Researcher: The target is a bacterial DUF4280 domain-containing protein: MANLVCSGASMSCSYGTATSSLVILPTNEVNADSMPAATVNDYIPLVNIMTFGECSSTTNPAVIAATAAASGVQTPAPCVPSTVTPWSPGIADVAINGMSALDDGSTCDCLWAGSISFSDAGEEDVDIA

The starting design is a 63-residue minibinder: SEFALRRRLRRAQRETGHLYVLRPDGDVYVLVVRNRKGRVLLDFKLPFADVAAVVRRLRIRPQ

Predicted complex (target, then binder):
């Protein structure tokens, strides 16, 4: 059973070195454990999705530059989340402000091929049936 | 229908032991679910159709 995702959820990126927290702008529409519930539209870099520390993706231009500076030794660079599409699949038949609500089984992709997934939904009382 | 929704909420209340309070508020409905200690587990303010979907799909675990 998947959990409803709320502000404060913990995420990781497949090329990242650290977890990040999801930030949901305050609304009064839906809250679980007193935290605003997320939607699939909550994927905006540096608004909803913060850094994952450093990135090791070889398609990331910053990683390419760091690797070249290290004489070809594959070298990570600071993560700047490059998320440009909504979370998927979300909870299709549950809407918050016209957008599907978000469960902790959903993922979001970074332009540099990172897959972003949840390790903690930010609340522990609400399952998706 | 609102009647069917309230039946579902009463069943949920019996099964979980949490207090479910649903009330209309203009064009929307407000639902607040509290545990026996008074802590709010889920609350929302949504149009009826969205409330029905939330109640159908979201299940609140007993503590």
């Amino acid at each position: 059973m998947a959990n409803l995702v709320c502000s404060g959820a913990s995420m990781s990126c497949s090329y990242g070195t650290a977890t990040s927290s999801l930030v949901i702008l305050p609304t009064n529409e839906v809250n679980a454990d007193s935290m605003p519930a997320a939607t699939v539209n909550d994927y905006i870099p540096l608004v909803n999705i913060m850094t994952f520390g450093e990135c090791s993706s070889t398609t990331n231009p910053a990683v390419i530059a760091a690797t070249a500076a290290a004489s070809g030794v594959q070298t990570p660079a600071p993560c700047v989340p490059s998320t440009v599409t909504p979370w998927s699949p979300g909870i299709a038949d549950v809407a918050i402000n016209g957008m599907s609500a978000l469960d902790d089984g959903s993922t979001c992709d970074c332009l540099w091929a990172g897959s972003i997934s949840f390790s903690d939904a930010g609340e522990e009382d609400v399952d998706i049936a | 229908s609102e009647f069917a929704l309230r039946r579902r909420l009463r069943r949920a209340q019996r099964e979980t032991g949490h207090l479910y309070v649903l009330r209309p508020d203009g064009d929307v409905y407000v639902l607040v679910v509290r545990n026996r200690k008074g802590r709010v587990l889920l609350d929302f303010k949504l149009p009826f159709a969205d409330v029905a979907a939330v109640v159908r799909r979201l299940r609140i675990r007993p503590q």

How does it sit?

Modeller: Binder strand 3 pairs backbone to backbone with target E29, N31 and D33, while strand 4 and its flanking residues pair with target D125, D127 and A129. Hydrophobic side chains cover target V30, A32 and V126, and arginines meet nearby aspartates. All structures and binding changes here come from a model's assessment of each variant's interface, not from measurement.

Researcher: What does the binder swap L19T do?

Modeller: L19, in strand 1, has no lasting target contact. The predicted effect is neutral, so the start remains the incumbent, our best design so far. Threonine doesn't engage the target either.

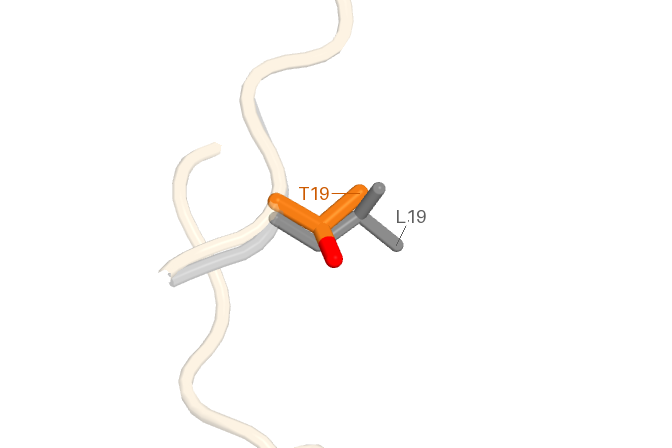
L19T, with the old side chain gray and the new orange; target residues, blue in close-ups, are too distant to appear. Each close-up shows one of several predicted models, with close polar atoms joined by dashes; the text counts only contacts that most of the models share.

Researcher: And R57A?

Modeller: R57, in helix 2, forms a salt bridge with target D93, lies against V94 and hydrogen-bonds to the A129 backbone. The swap is computed to be strongly unfavorable. No reliable pose emerges, probably because alanine lacks both the charge and the reach.

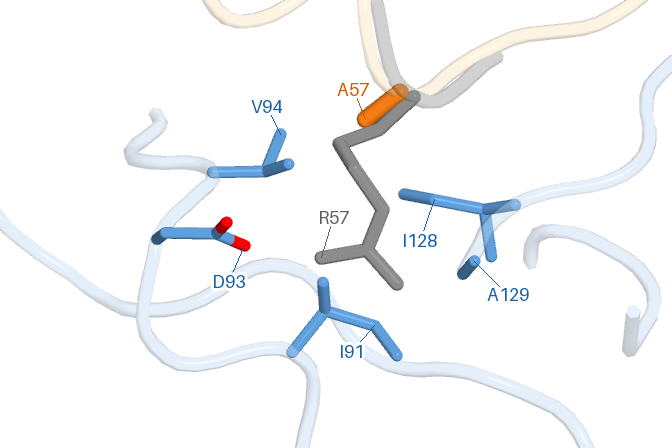
R57A beside target D93, V94 and A129.

Researcher: What about I60V, in strand 4?

Modeller: I60 only grazes target D125 and V126. The predicted effect is large and positive, making this the incumbent. Valine's own contacts are just as light, but binder L42 now reaches target V126, and binder L58 reaches target L4. The smaller side chain may let its neighbors settle closer.

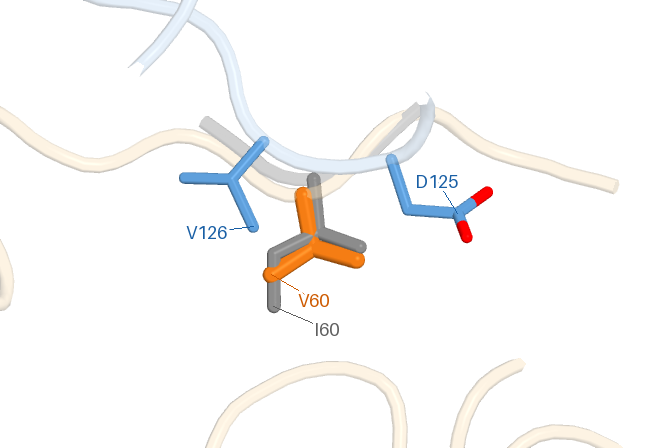
I60V beside target D125 and V126.

Researcher: How does L46F+R57Y fare?

Modeller: L46, in strand 3, rests on target V30, and R57 holds target D93, V94 and A129. The pair is computed to be very unfavorable, with no dependable pose. Lost charge or added aromatic bulk could be responsible.

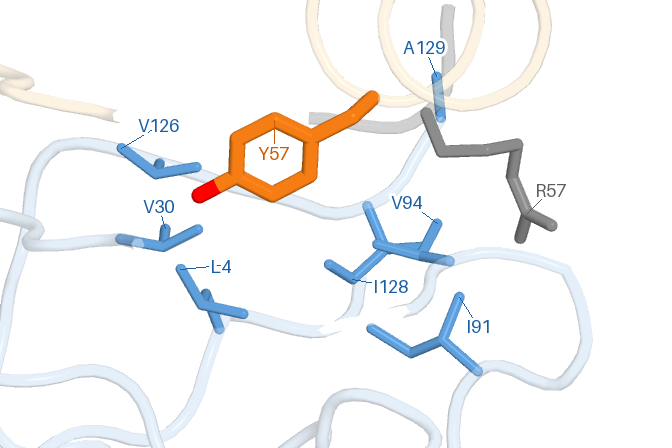
R57Y overlaid on the earlier pose, near target I91, V94 and A129.

Researcher: And R57V+R59K?

Modeller: R57 bridges to target D93, while R59, in strand 4, meets target D127 through both backbone and salt bridge. The predicted effect is negative. Both backbone pairings survive, with valine against target V94 and lysine against A129. However, both salt bridges go, as does binder L58's contact with target L4, which plausibly explains the cost.

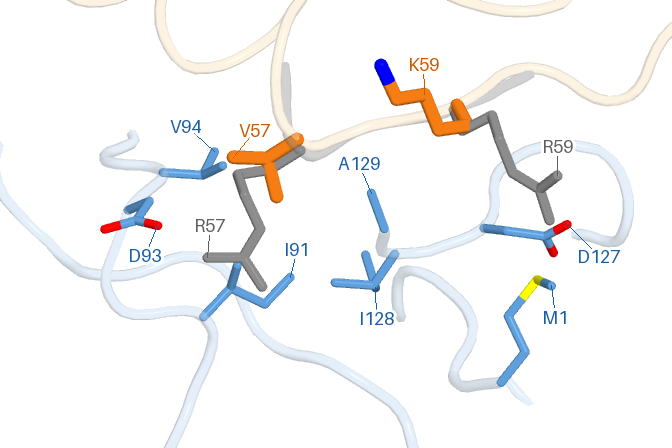
R57V+R59K among target D93, V94, D127 and A129.

Researcher: What happens with D43E?

Modeller: D43, in strand 3, grips target N31 through backbone pairing, another hydrogen bond and packing. This swap is computed to be highly unfavorable. The binder adopts a different pose, with E43 pairing to the backbone of target A95. Since charge is unchanged, the extra length probably spoils the fit.

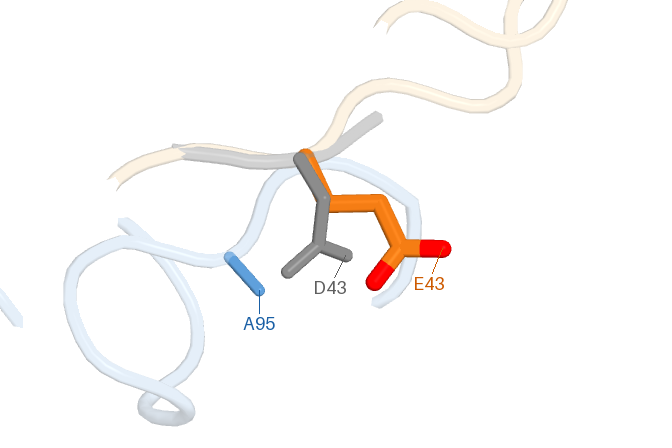
D43E near target A95, with the old binder overlaid on the new pose.

Researcher: And its neighbor, L42Y?

Modeller: L42 leans on target V126. The predicted effect is strongly negative, and the binder cannot be placed with confidence. Tyrosine's ring and hydroxyl may not fit where leucine does.

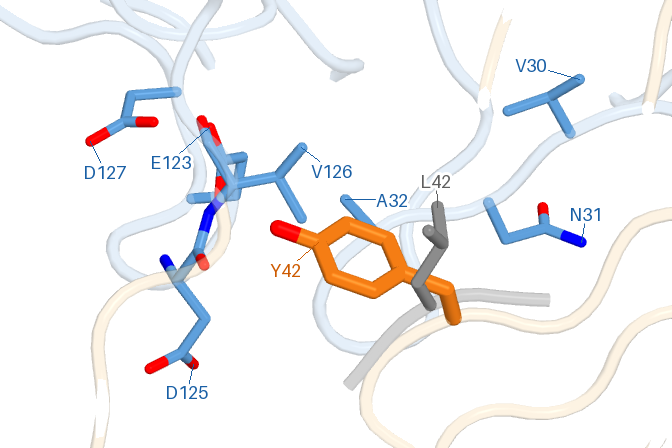
L42Y overlaid on the earlier pose, near target V30, A32 and V126.

Researcher: What of D50A+R59A?

Modeller: D50, in helix 2, brushes target A95, and R59 pairs with target D127. Together the swaps are computed to be very unfavorable, leaving no trustworthy pose. Removing the arginine seems the likelier cause, but this trial cannot separate them.

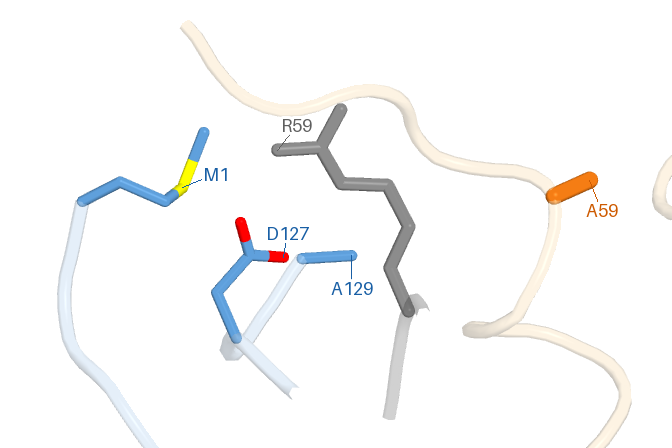
R59A overlaid on the earlier pose, near target D127 and A129.

Researcher: How about R39N?

Modeller: This loop arginine forms salt bridges with target D33 and D125. Predicted binding is essentially unchanged, and the incumbent stays. Asparagine makes no persistent contact, so those bridges apparently add little, perhaps because water competes for the charges.

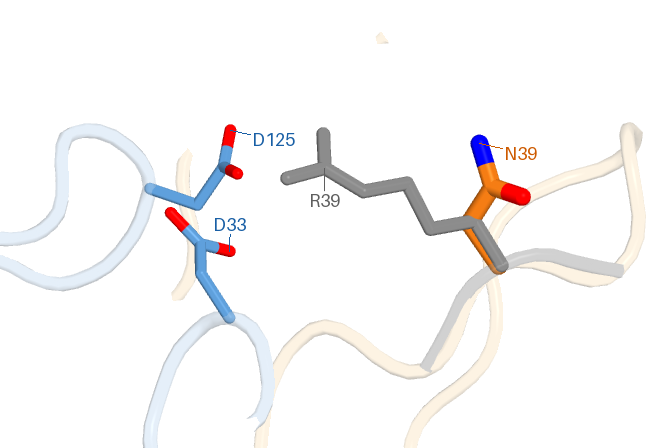
R39N beside target D33 and D125.

Researcher: And V40G+R59L?

Modeller: V40, in a loop, skims target D33 and S34, while R59 holds target D127. The predicted effect is large and negative, with no convincing pose. Leucine cannot offer aspartate a polar side chain, and glycine may loosen the approach to strand 3; either could matter.

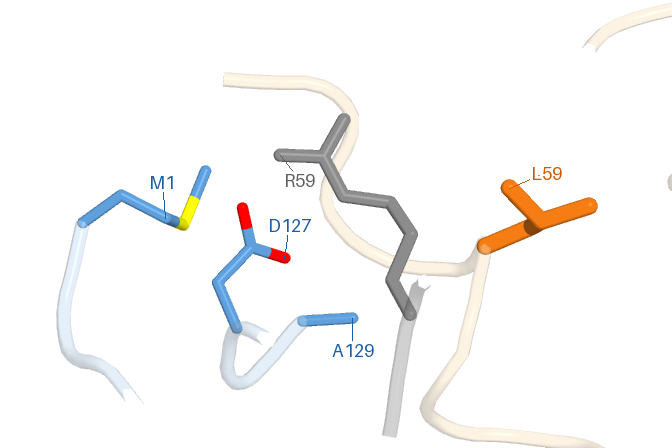
R59L overlaid on the earlier pose, near target D127 and A129.

Researcher: What does V28K+L58F do?

Modeller: V28, in strand 2, has no stable target contact, and L58, in strand 4, sits against target L4 and V126. The pair is computed to be favorable and joins the incumbent. Phenylalanine keeps both contacts and adds target V94 and I128, while lysine just brushes target E29. Binder A53 gains target V94, and binder L42 leaves V126. Fuller coverage of the hydrophobic patch is a plausible reason, though neither swap is tested alone.

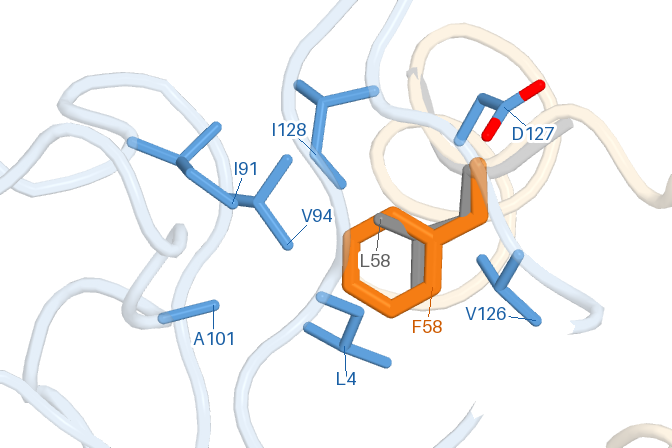
L58F among target L4, V94, V126 and I128.

Researcher: And L46W+R57E?

Modeller: L46 still covers target V30, and R57 still engages target D93, V94 and A129. The predicted effect is sharply negative, and no reliable pose results. Glutamate would likely repel D93, and tryptophan may crowd V30.

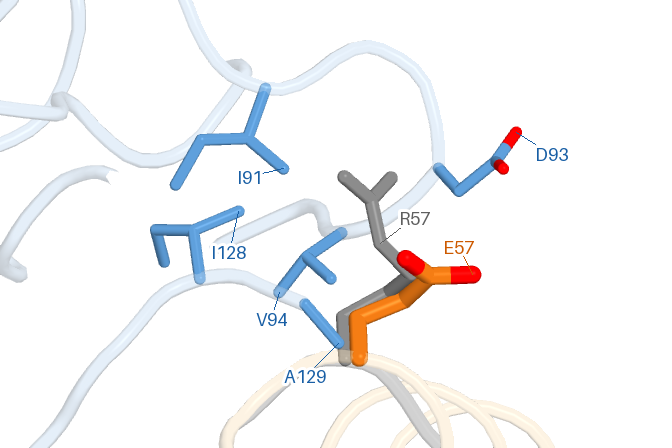
R57E near target D93, V94 and A129.

Researcher: What about F44M+V54A?

Modeller: F44, in strand 3, lies on target V30, and V54, in helix 2, grazes target V94. Here the predicted effect is positive, and both swaps are carried forward. The new residues keep those contacts. Binder L42 regains target V126 and binder R57 reaches target I91, although binder A53 leaves V94 and binder R56 loses its salt bridge to target D93. Less bulk may allow better seating overall.

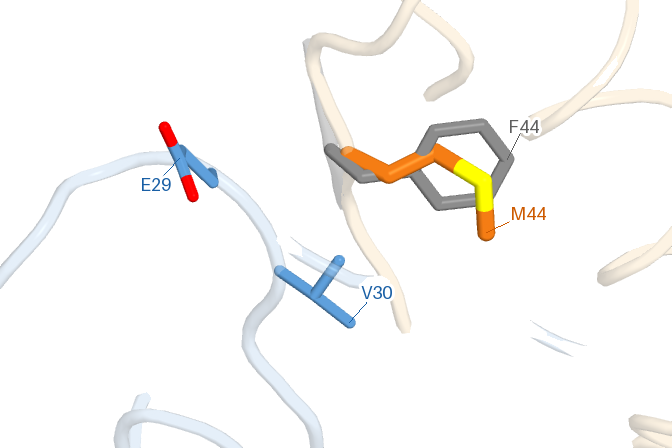
F44M beside target E29 and V30.

Researcher: And M44F+A54L, at the same positions?

Modeller: M44 rests on target V30, with A54 just at the edge of target V94. This combination is computed to be unfavorable. Phenylalanine keeps V30 and leucine presses against V94, but binder R57 loses target I91. Larger residues here may gain local contact at the expense of the wider fit.

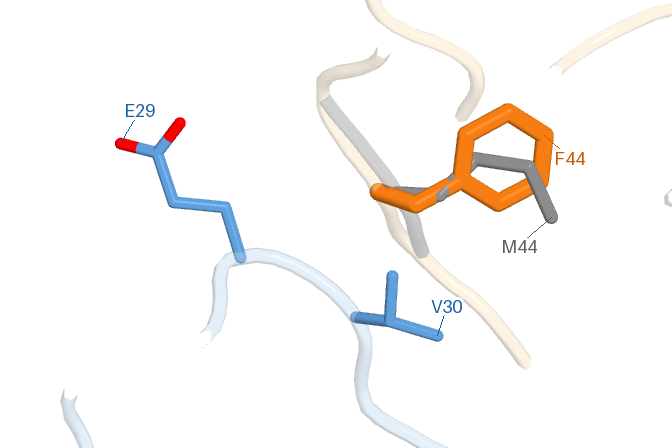
M44F beside target E29 and V30.

Researcher: How does R56N+R59Q compare?

Modeller: R56, in helix 2, now only skims target A129, while R59 has backbone pairing and packing with target D127. The predicted effect is negligible, so the incumbent stands. Asparagine still skims A129, and glutamine keeps both D127 contacts and adds packing with A129. A long polar side chain seems sufficient at 59 in this design.

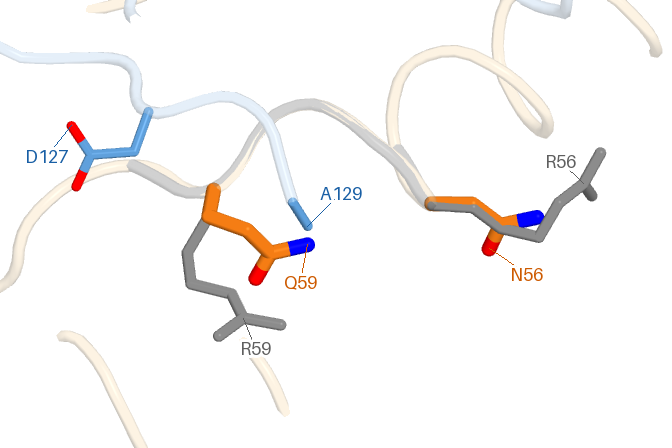
R56N+R59Q beside target D127 and A129.

Researcher: And L42I+M44K?

Modeller: These strand 3 residues cover target V126 and V30, respectively. The swaps are computed to be strongly unfavorable, and the pose becomes uncertain. Lysine would bring charge against a nonpolar valine, and isoleucine's branching near the backbone may fit poorly.

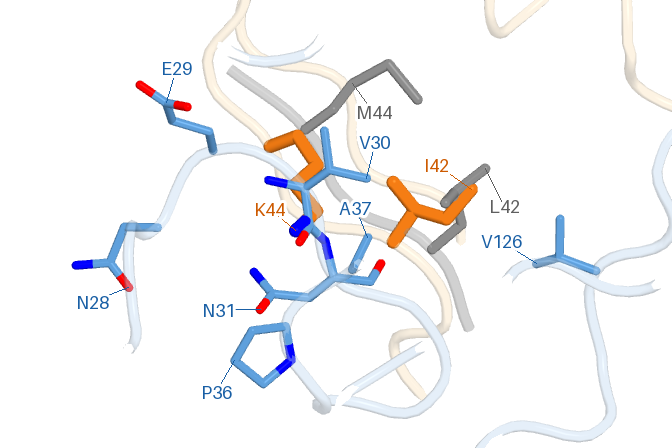
L42I+M44K overlaid on the earlier pose, near target V30 and V126.

Researcher: What about V40E+R61H?

Modeller: V40 lightly touches target D33 and S34. R61, also in a loop, hydrogen-bonds to the backbones of target E124 and D125 and forms a salt bridge with D127. The computed effect is about neutral, and neither swap is kept. Glutamate stays peripheral, while histidine preserves the backbone bonds and packing and trades the salt bridge for a hydrogen bond, which apparently suffices.

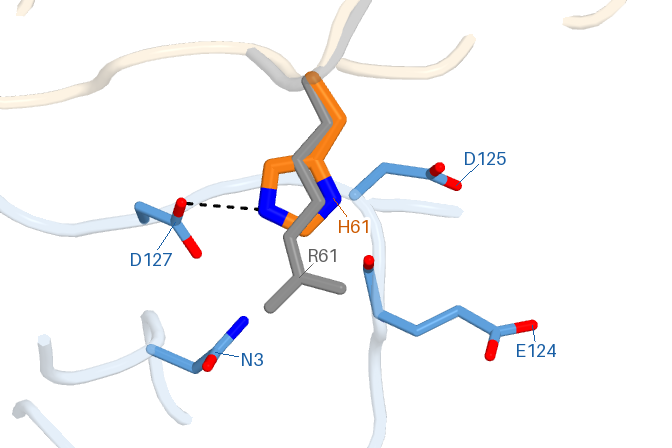
R61H among target N3, E124, D125 and D127.

Researcher: Which design is best overall?

Modeller: The one carrying V28K+F44M+V54A+L58F+I60V: SEFALRRRLRRAQRETGHLYVLRPDGDKYVLVVRNRKGRVLLDMKLPFADVAAAVRRFRVRPQ

Its predicted binding is far better than the start's, and its interface is modelled with confidence.

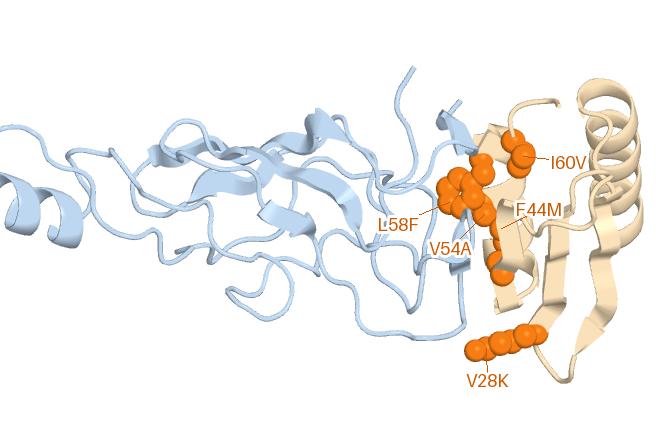
The final complex, with the target pale blue, the binder pale orange and side chains that differ from the start as orange spheres.

Researcher: What does this target want from a binder?

Modeller: The predictions favor backbone pairing along two target stretches, E29 to D33 and D125 to A129, supported by well-sized hydrophobic side chains. On the binder, that means leucine at 42 against target V126, methionine at 44 and leucine at 46 over target V30, and phenylalanine at 58 in the patch around target L4 and I128. Valine is preferred to isoleucine at 60. The support for F58, M44 and a small residue at 54 comes only from paired swaps.

Among polar contacts, they favor binder D43 against target N31, binder R57 against target D93, and a long polar residue at 59 beside target D127. Binder 61 accepts arginine or histidine, and charge at 39 or 56 appears dispensable. The predictions argue against replacing R57, lengthening D43 or putting tyrosine at 42 and, less certainly, against lysine at 44, aromatics at 46 or nonpolar residues at 59.